The binder covers a mixed surface on the sulfur carrier protein ThiS from Bacteroidota: a hydrophobic patch of strands, a loop where polar and nonpolar side chains sit together, and a phenylalanine on a nearby helix. The binder itself is an antibody Fv. All structures and outcomes here come from computation, not from experiment.

The target sequence: MELTINHTLRNFDVLPKTLEALIAMELPEKKKGIAVALNNRIIPQSFWAETILNNQDSILIITATQGG

The starting design: VH: QVQLVQSGAEVKKPGSSVKVSCKASGGSFDGYVLHWVRQAPGQGLEYLGYIVLGFGATNYNEKFKGRVTITADKSTSTAYMELSSLRSEDTAVYYCAREVYQPNKEDPDYWGQGTMVTVSS VL: DVVMTQSPLSLPVTLGQPASISCRSSQSLLGANGEQNLYWFQQRPGQSPRRLIYKASNRDSGVPDRFSGSGSGTDFTLKISRVEAEDVGVYYCMQQVSLLVTFGQGTKLEIK

Modelled complex:
Amino acid sequence: MELTINHTLRNFDVLPKTLEALIAMELPEKKKGIAVALNNRIIPQSFWAETILNNQDSILIITATQGG
Amino acid sequence: QVQLVQSGAEVKKPGSSVKVSCKASGGSFDGYVLHWVRQAPGQGLEYLGYIVLGFGATNYNEKFKGRVTITADKSTSTAYMELSSLRSEDTAVYYCAREVYQPNKEDPDYWGQGTMVTVSS
Amino acid sequence: DVVMTQSPLSLPVTLGQPASISCRSSQSLLGANGEQNLYWFQQRPGQSPRRLIYKASNRDSGVPDRFSGSGSGTDFTLKISRVEAEDVGVYYCMQQVSLLVTFGQGTKLEIK
Repeated sequence: MELTINHTLRNFDVLPKTLEALIAMELPEKKKGIAVALNNRIIPQSFWAETILNNQDSILIITATQGG
Repeated sequence: QVQLVQSGAEVKKPGSSVKVSCKASGGSFDGYVLHWVRQAPGQGLEYLGYIVLGFGATNYNEKFKGRVTITADKSTSTAYMELSSLRSEDTAVYYCAREVYQPNKEDPDYWGQGTMVTVSS
Repeated sequence: DVVMTQSPLSLPVTLGQPASISCRSSQSLLGANGEQNLYWFQQRPGQSPRRLIYKASNRDSGVPDRFSGSGSGTDFTLKISRVEAEDVGVYYCMQQVSLLVTFGQGTKLEIK
């Protein structure tokens, strides 16, 4: 099972079920100023928990550290 | 549902700056992408850049590097595009366009009415 | 950046006849999820653009079924099976393989 995260291929034995679960894994100290795109579609944070991940999904995690 | 209302037409001199506003009504503000696009008279669409509303993350078409600044104000639900060092070829209608997320559907396509900016001496 | 090339740039068409507009990208628009990140827009005279087709082949809500999109990878086509007077305007393809977009030059459709 695999995802592309910020243009890097990542392999998983078992995919995180939801976008929220993935973000919790990648950024365990949740930070404000995070936007996430799934397959070139920005997903508002209020929908992360209900957004199911599929094999080969493309995720872009955008932080405000550059745009600030 | 979502409406994008832009500021009125502007006439500017070369070398000055312009700041066009785009007020969103209806729908949520945070986490959505707002794009700026322009169209010179008789010409095609030209992309300027985007902002992720709520976060302020921006990215710009390289052609406009150093001249374009896109910002947003959550308290007024308004985005802004500022273009500096204006030239006559910057004469165009400037549009904002916004996606609004809908689960299990393709996101709706919303465009402002356009703002004419005329650069002349 | 991804370059989008449309042809023809000017398309005079007789009412009731078909029309076909080509769009070619400098790189594949195929996403990892199998979607084609290609969109078609219509701009009627004096109006803001509106989306007709998303993901290469899907009609937006309210778009007549005489409009259809096809293609994959780098080559895409918008077809109008029977041109009507209201179809006059400029048609743009657009790519979105990332959040930065690129438009084609536009194809001006006119009734001759």

Heavy and light chain residues carry the prefixes H: and L: and are numbered sequentially along each chain. Target residues have no prefix. Each variant is built on the best design so far and compared with it.

The first variant is H:Y101N/L:S98N. H:Y101, in CDR-H3, lies against R41, I43, P44 and F47, while L:S98, in CDR-L3, only grazes N40. The pair ranks lower, and its position on the target is uncertain. Losing a broad aromatic surface may matter, but either replacement could be responsible.

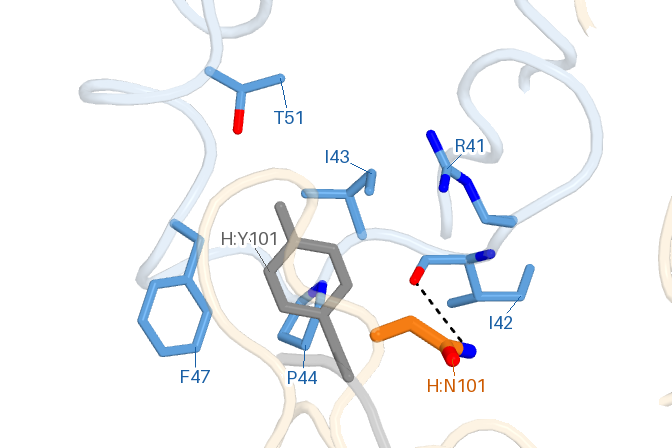
H:Y101N beside R41, I43, P44 and F47, with the old side chain in gray, the new one in orange and target residues in blue. Here and below, any dashes link polar atoms that lie close in one sampled model; only those that persist from model to model count as bonds in the text.

H:P103E changes a CDR-H3 proline that rests on F47. The result is a poorer predicted binder with no reliable pose. Proline stiffens a loop and offers a nonpolar ring to the phenylalanine, and a flexible, charged glutamate probably does neither job well.

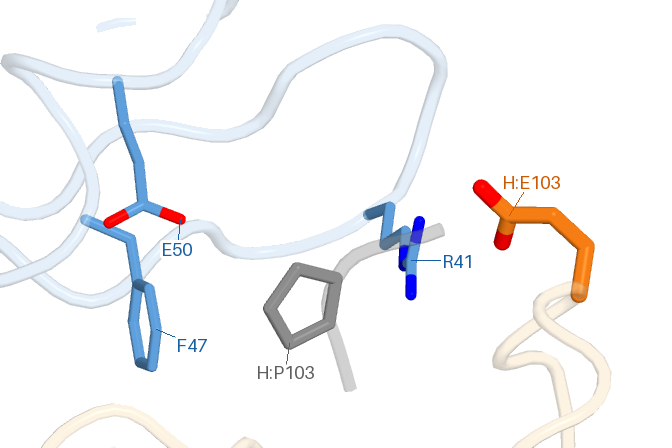
H:P103E near R41, F47 and E50, with the variant laid onto the earlier design's pose.

H:Y101W/L:N33S enlarges the ring that meets R41, I43, P44 and F47, and shortens a CDR-L1 residue touching N39. It ranks lower and cannot be placed with confidence. Tryptophan may be too bulky here, though its effect cannot be separated from the serine's.

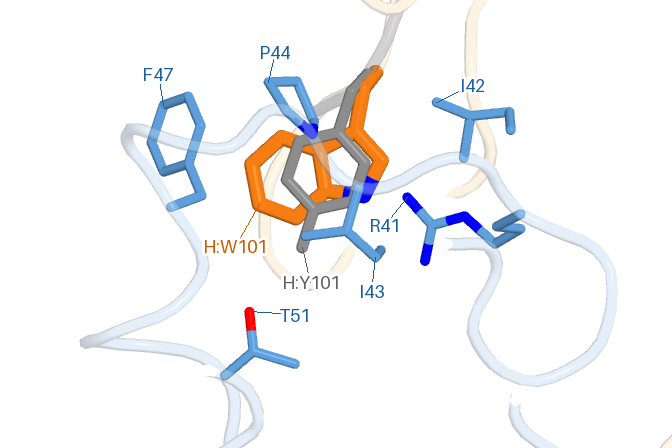
H:Y101W with R41, I43, P44 and F47.

In H:V33L/H:Y101N, the same tyrosine changes along with a CDR-H1 valine that sits against I42. The ranking holds about level. Leucine stays on I42, and asparagine hydrogen-bonds to that residue's backbone. Among other shifts, H:E106 gains a salt bridge to R41 while H:Q102 loses its backbone hydrogen bond there. So the tyrosine can be spared in this setting, perhaps because the leucine or the new polar contacts compensate. The starting design stays in place.

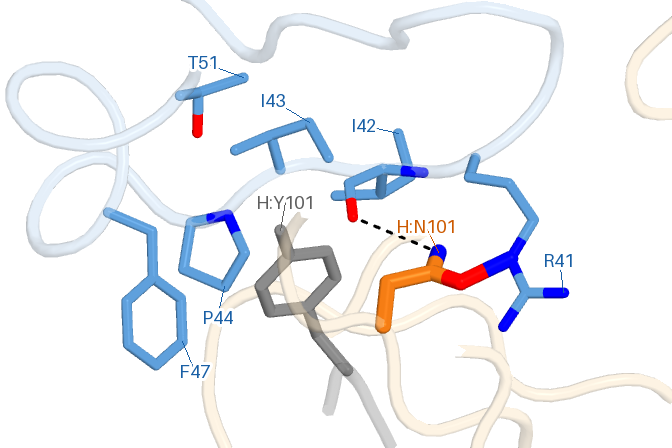
H:Y101N with R41, I42, I43, P44 and F47.

H:Y101I/H:P103Y replaces both CDR-H3 residues that touch F47. This is a poorer predicted binder, without a dependable pose. It fits the idea that the proline is useful, although the isoleucine may share the blame.

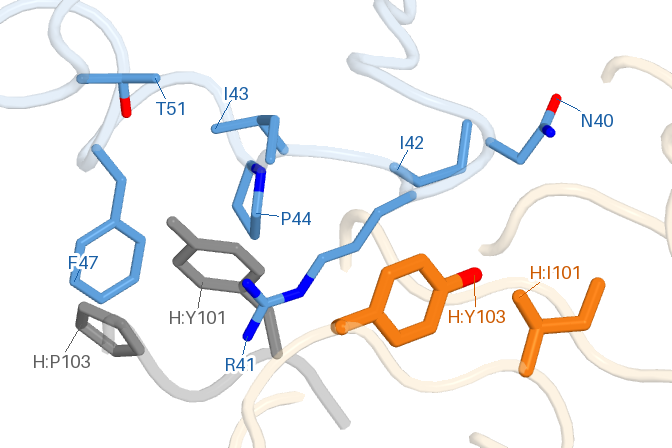
H:Y101I/H:P103Y near R41, I43, P44 and F47, with the variant laid onto the earlier design's pose.

H:G31D puts a charge on CDR-H1 where glycine just brushes I42. The ranking is essentially unchanged. Aspartate makes only glancing contact with P44 and gains no charged partner, while L:L99 slips off I42.

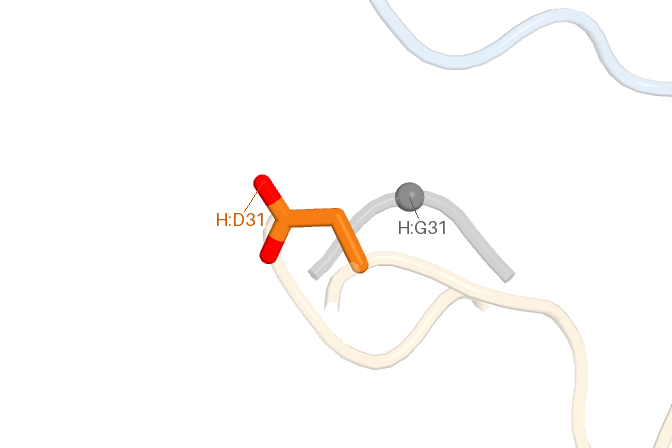
H:G31D, with the old binder laid onto the new pose and no target residue close enough to draw.

Next comes H:F55L/L:L99F. The CDR-H2 phenylalanine covers G33, I34 and A35, and the CDR-L3 leucine meets I42. The variant ranks about the same as the start. Yet H:L55 extends its reach to I62, T63 and A64, and L:F99 touches A37, N40 and I42. Touching more of the target does not by itself improve the prediction.

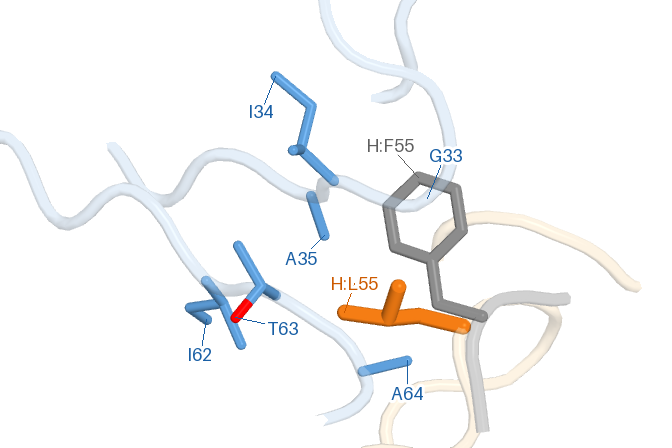
H:F55L against G33, I34, A35, I62, T63 and A64.

L:Q96T replaces a CDR-L3 glutamine that has a backbone hydrogen bond to N40. It makes no real difference to the ranking. Threonine hardly reaches N40, H:F55 moves from the patch around I34 to Q45, and L:L99 picks up L60. The gains and losses may cancel.

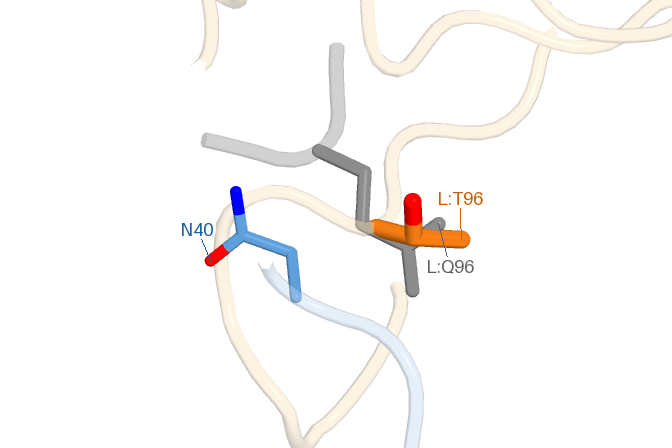
L:Q96T next to N40.

H:A57V/L:N37L alters two marginal contacts, one from CDR-H2 to I62 and one from CDR-L1 to N40. Again the outcome is roughly a tie, and the start remains the best design so far. Leucine settles against N40 and valine covers I34, A35, I62 and A64, but H:F55 leaves that patch for Q45. One hydrophobic side chain seems simply to take over from another.

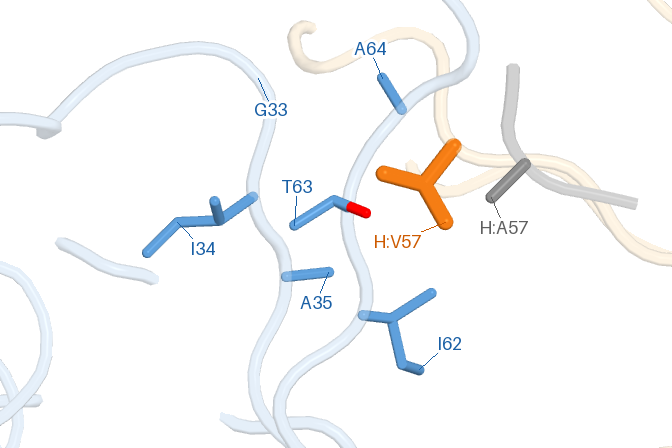
H:A57V beside I34, A35, I62 and A64.

H:Y32P/H:V52I removes a CDR-H1 tyrosine lying on P44 and lengthens a CDR-H2 valine that scarcely reaches A35 and I62. This variant ranks higher and becomes the best design so far. Isoleucine packs against A35 and I42, proline only skims I42, and H:F55 adds I62, T63 and A64 to its contacts. A snugger fit over the hydrophobic strands is a plausible reason, though the proline could also help by reshaping its loop.

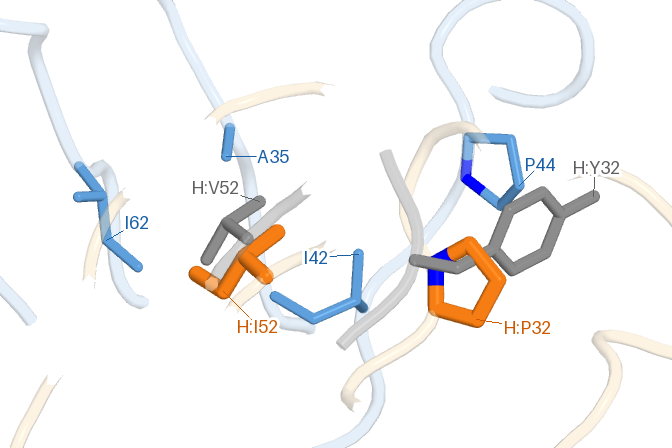
H:Y32P/H:V52I with A35, I42, P44 and I62.

On that background, L:S98M/L:L99V changes neighbors in CDR-L3. The serine lightly touches N40, and the leucine now rests against it. The pair ranks lower. Methionine reaches the target's H7 and L60, but valine holds no lasting contact and L:Q96 loses its backbone hydrogen bond to N40. The new packing apparently fails to repay the losses at N40.

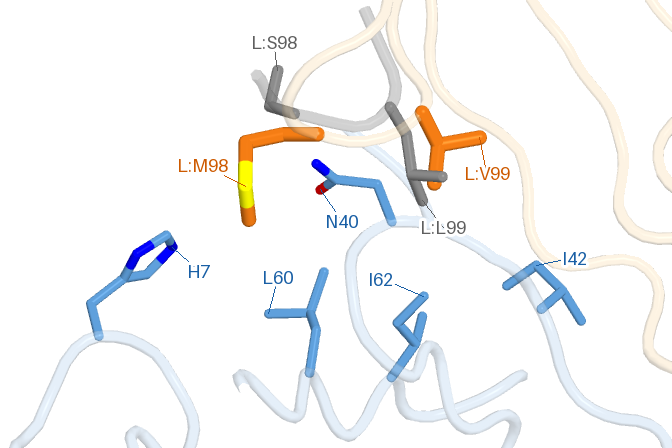
L:S98M/L:L99V near the target's H7, N40 and L60.

H:G31V/L:N33L puts hydrophobic side chains in place of a glycine with no stable target contact and an asparagine touching N39. A poorer predicted binder results. Valine finds no steady partner and leucine stays on N39, while the bond between L:Q96 and N40 disappears again. That loss may contribute, but L:Q96T gave it up without penalty, so it is unlikely to be the whole explanation.

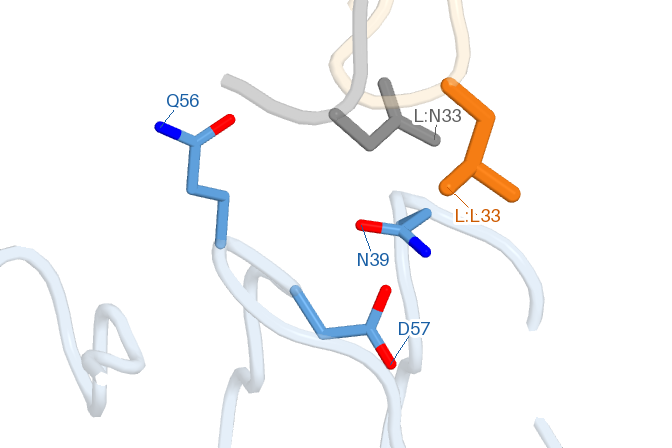
L:N33L beside N39, Q56 and D57.

L:A32R replaces a CDR-L1 alanine in faint contact with Q56. It ranks higher and is carried forward. The arginine forms a salt bridge with E2. As this is the only replacement, the credit is clear, and the likely reason is that a long, positive side chain reaches a negative charge that alanine cannot use.

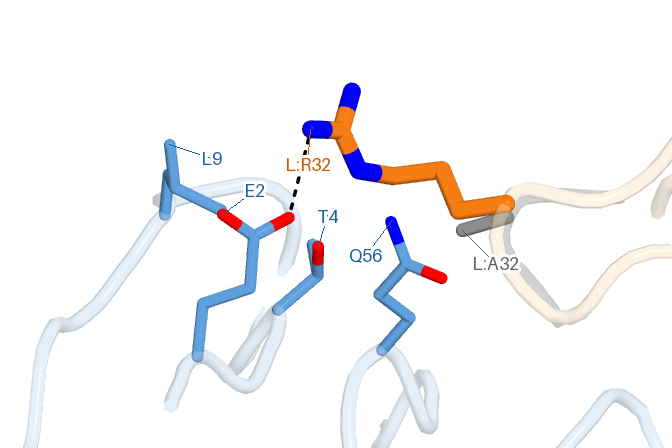
L:A32R with E2, T4, L9 and Q56.

In H:F55I/L:V97L, the outgoing phenylalanine spans G33 to A35 and I62 to A64, and the CDR-L3 valine has a backbone hydrogen bond to N40. The variant is a better predicted binder, and both replacements are kept. Each new residue retains its predecessor's contacts, and H:I52 gains I62. A branched aliphatic side chain may fit this patch more closely than a ring. However, the earlier variant with leucine at H:55 only tied, and L:L97 may contribute here.

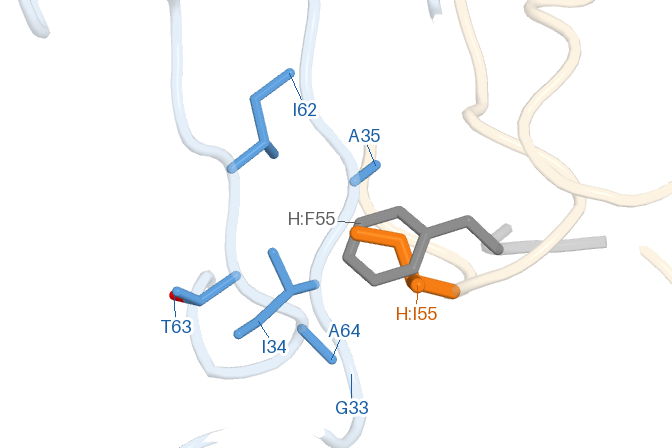
H:F55I over G33, I34, A35, I62, T63 and A64.

H:D107S/L:R32V changes two charged residues, the CDR-H3 aspartate paired with R41 and the arginine paired with E2. It ranks lower. Serine still hydrogen-bonds to R41, valine merely brushes T4, Q56 and S58, and L:N33 gains contact with N39. Losing both salt bridges is the likely cost, though the share of each is unknown.

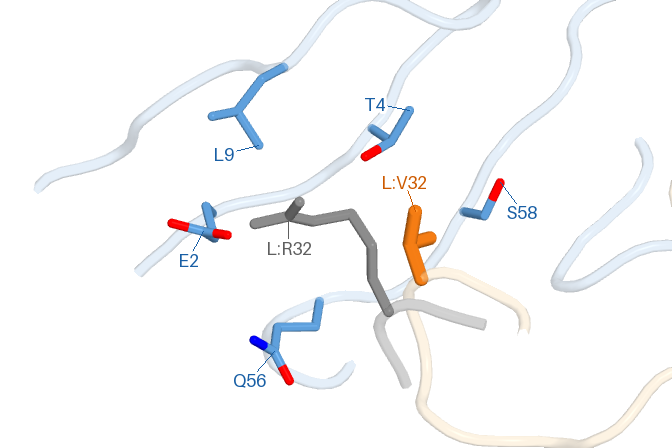
L:R32V near E2, T4, Q56 and S58.

H:P32S/H:V33L returns to CDR-H1, where proline grazes I42 and valine packs against it. This pair ranks higher and becomes the best design so far. The new residues meet I42 much as the old ones do, and L:L99 gains L60, so the contacts explain little. Leucine may fill the space better, which would fit its possible compensating role alongside H:Y101N, or serine may relax the loop.

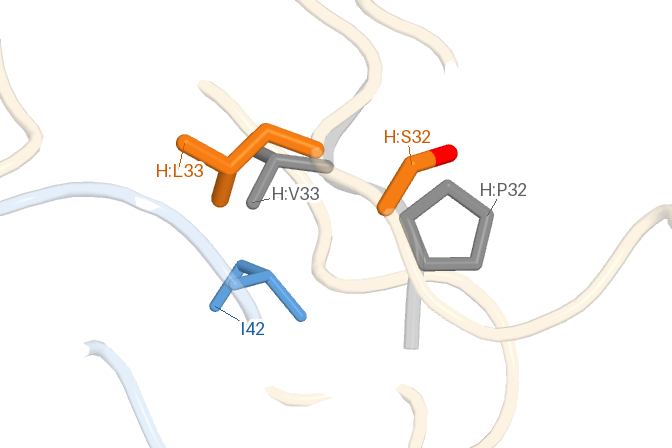
H:P32S/H:V33L beside I42.

H:G31D is now tried in this altered loop, where the glycine lightly touches I42 and P44. The ranking stays about where it is, and the replacement is not kept. Aspartate does lie against P44, but a proline offers nothing to complement its charge.

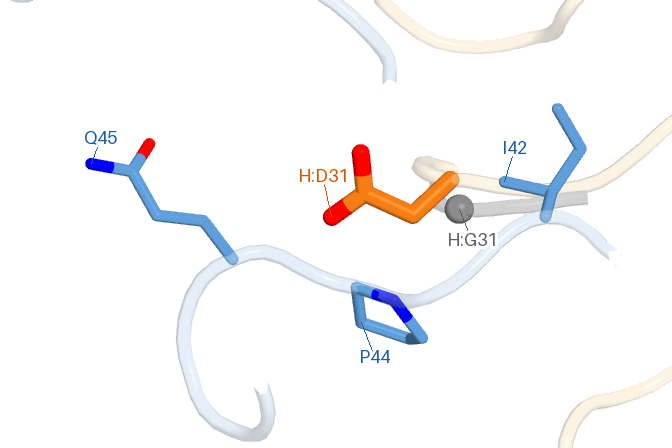
H:G31D with I42, P44 and Q45.

The best design overall is the one produced by H:P32S/H:V33L. Relative to the start it carries H:Y32S/H:V33L/H:V52I/H:F55I and L:A32R/L:V97L. It ranks far higher than the starting design, and its interface is predicted with confidence.

Its sequence: VH: QVQLVQSGAEVKKPGSSVKVSCKASGGSFDGSLLHWVRQAPGQGLEYLGYIILGIGATNYNEKFKGRVTITADKSTSTAYMELSSLRSEDTAVYYCAREVYQPNKEDPDYWGQGTMVTVSS VL: DVVMTQSPLSLPVTLGQPASISCRSSQSLLGRNGEQNLYWFQQRPGQSPRRLIYKASNRDSGVPDRFSGSGSGTDFTLKISRVEAEDVGVYYCMQQLSLLVTFGQGTKLEIK

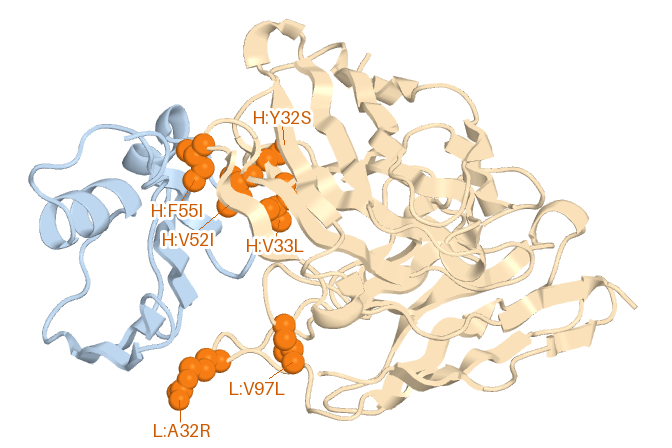
The whole final complex, with the target in pale blue, the binder in pale orange and the side chains that differ from the start as orange spheres.

On this face of ThiS, the predictions favor aliphatic packing supported by matched charges. H:L33, H:I52 and H:I55 together cover I42 and the strand patch around A35 and I62, although each arrived with another replacement and none has a separately established benefit. The target's E2 is best served by a long positive side chain at L:32, the one gain traced to a single replacement. R41 pairs with an aspartate at H:107 and takes backbone hydrogen bonds from H:Q102 and H:K105. F47 suits proline at H:103, with tyrosine at H:101 as the safest neighbor. N40 is held by backbone hydrogen bonds from L:Q96 and L:L97, with a leucine at L:99 packed alongside.

The predictions argue against replacing the CDR-H3 proline or removing the two salt bridges together, and they suggest caution in changing H:Y101 or shortening L:L99. They show no benefit from the side chains tried at H:31. Nor do they reward hydrophobic contact for its own sake: the favored designs add packing while keeping their hold on N40, R41 and the strand patch.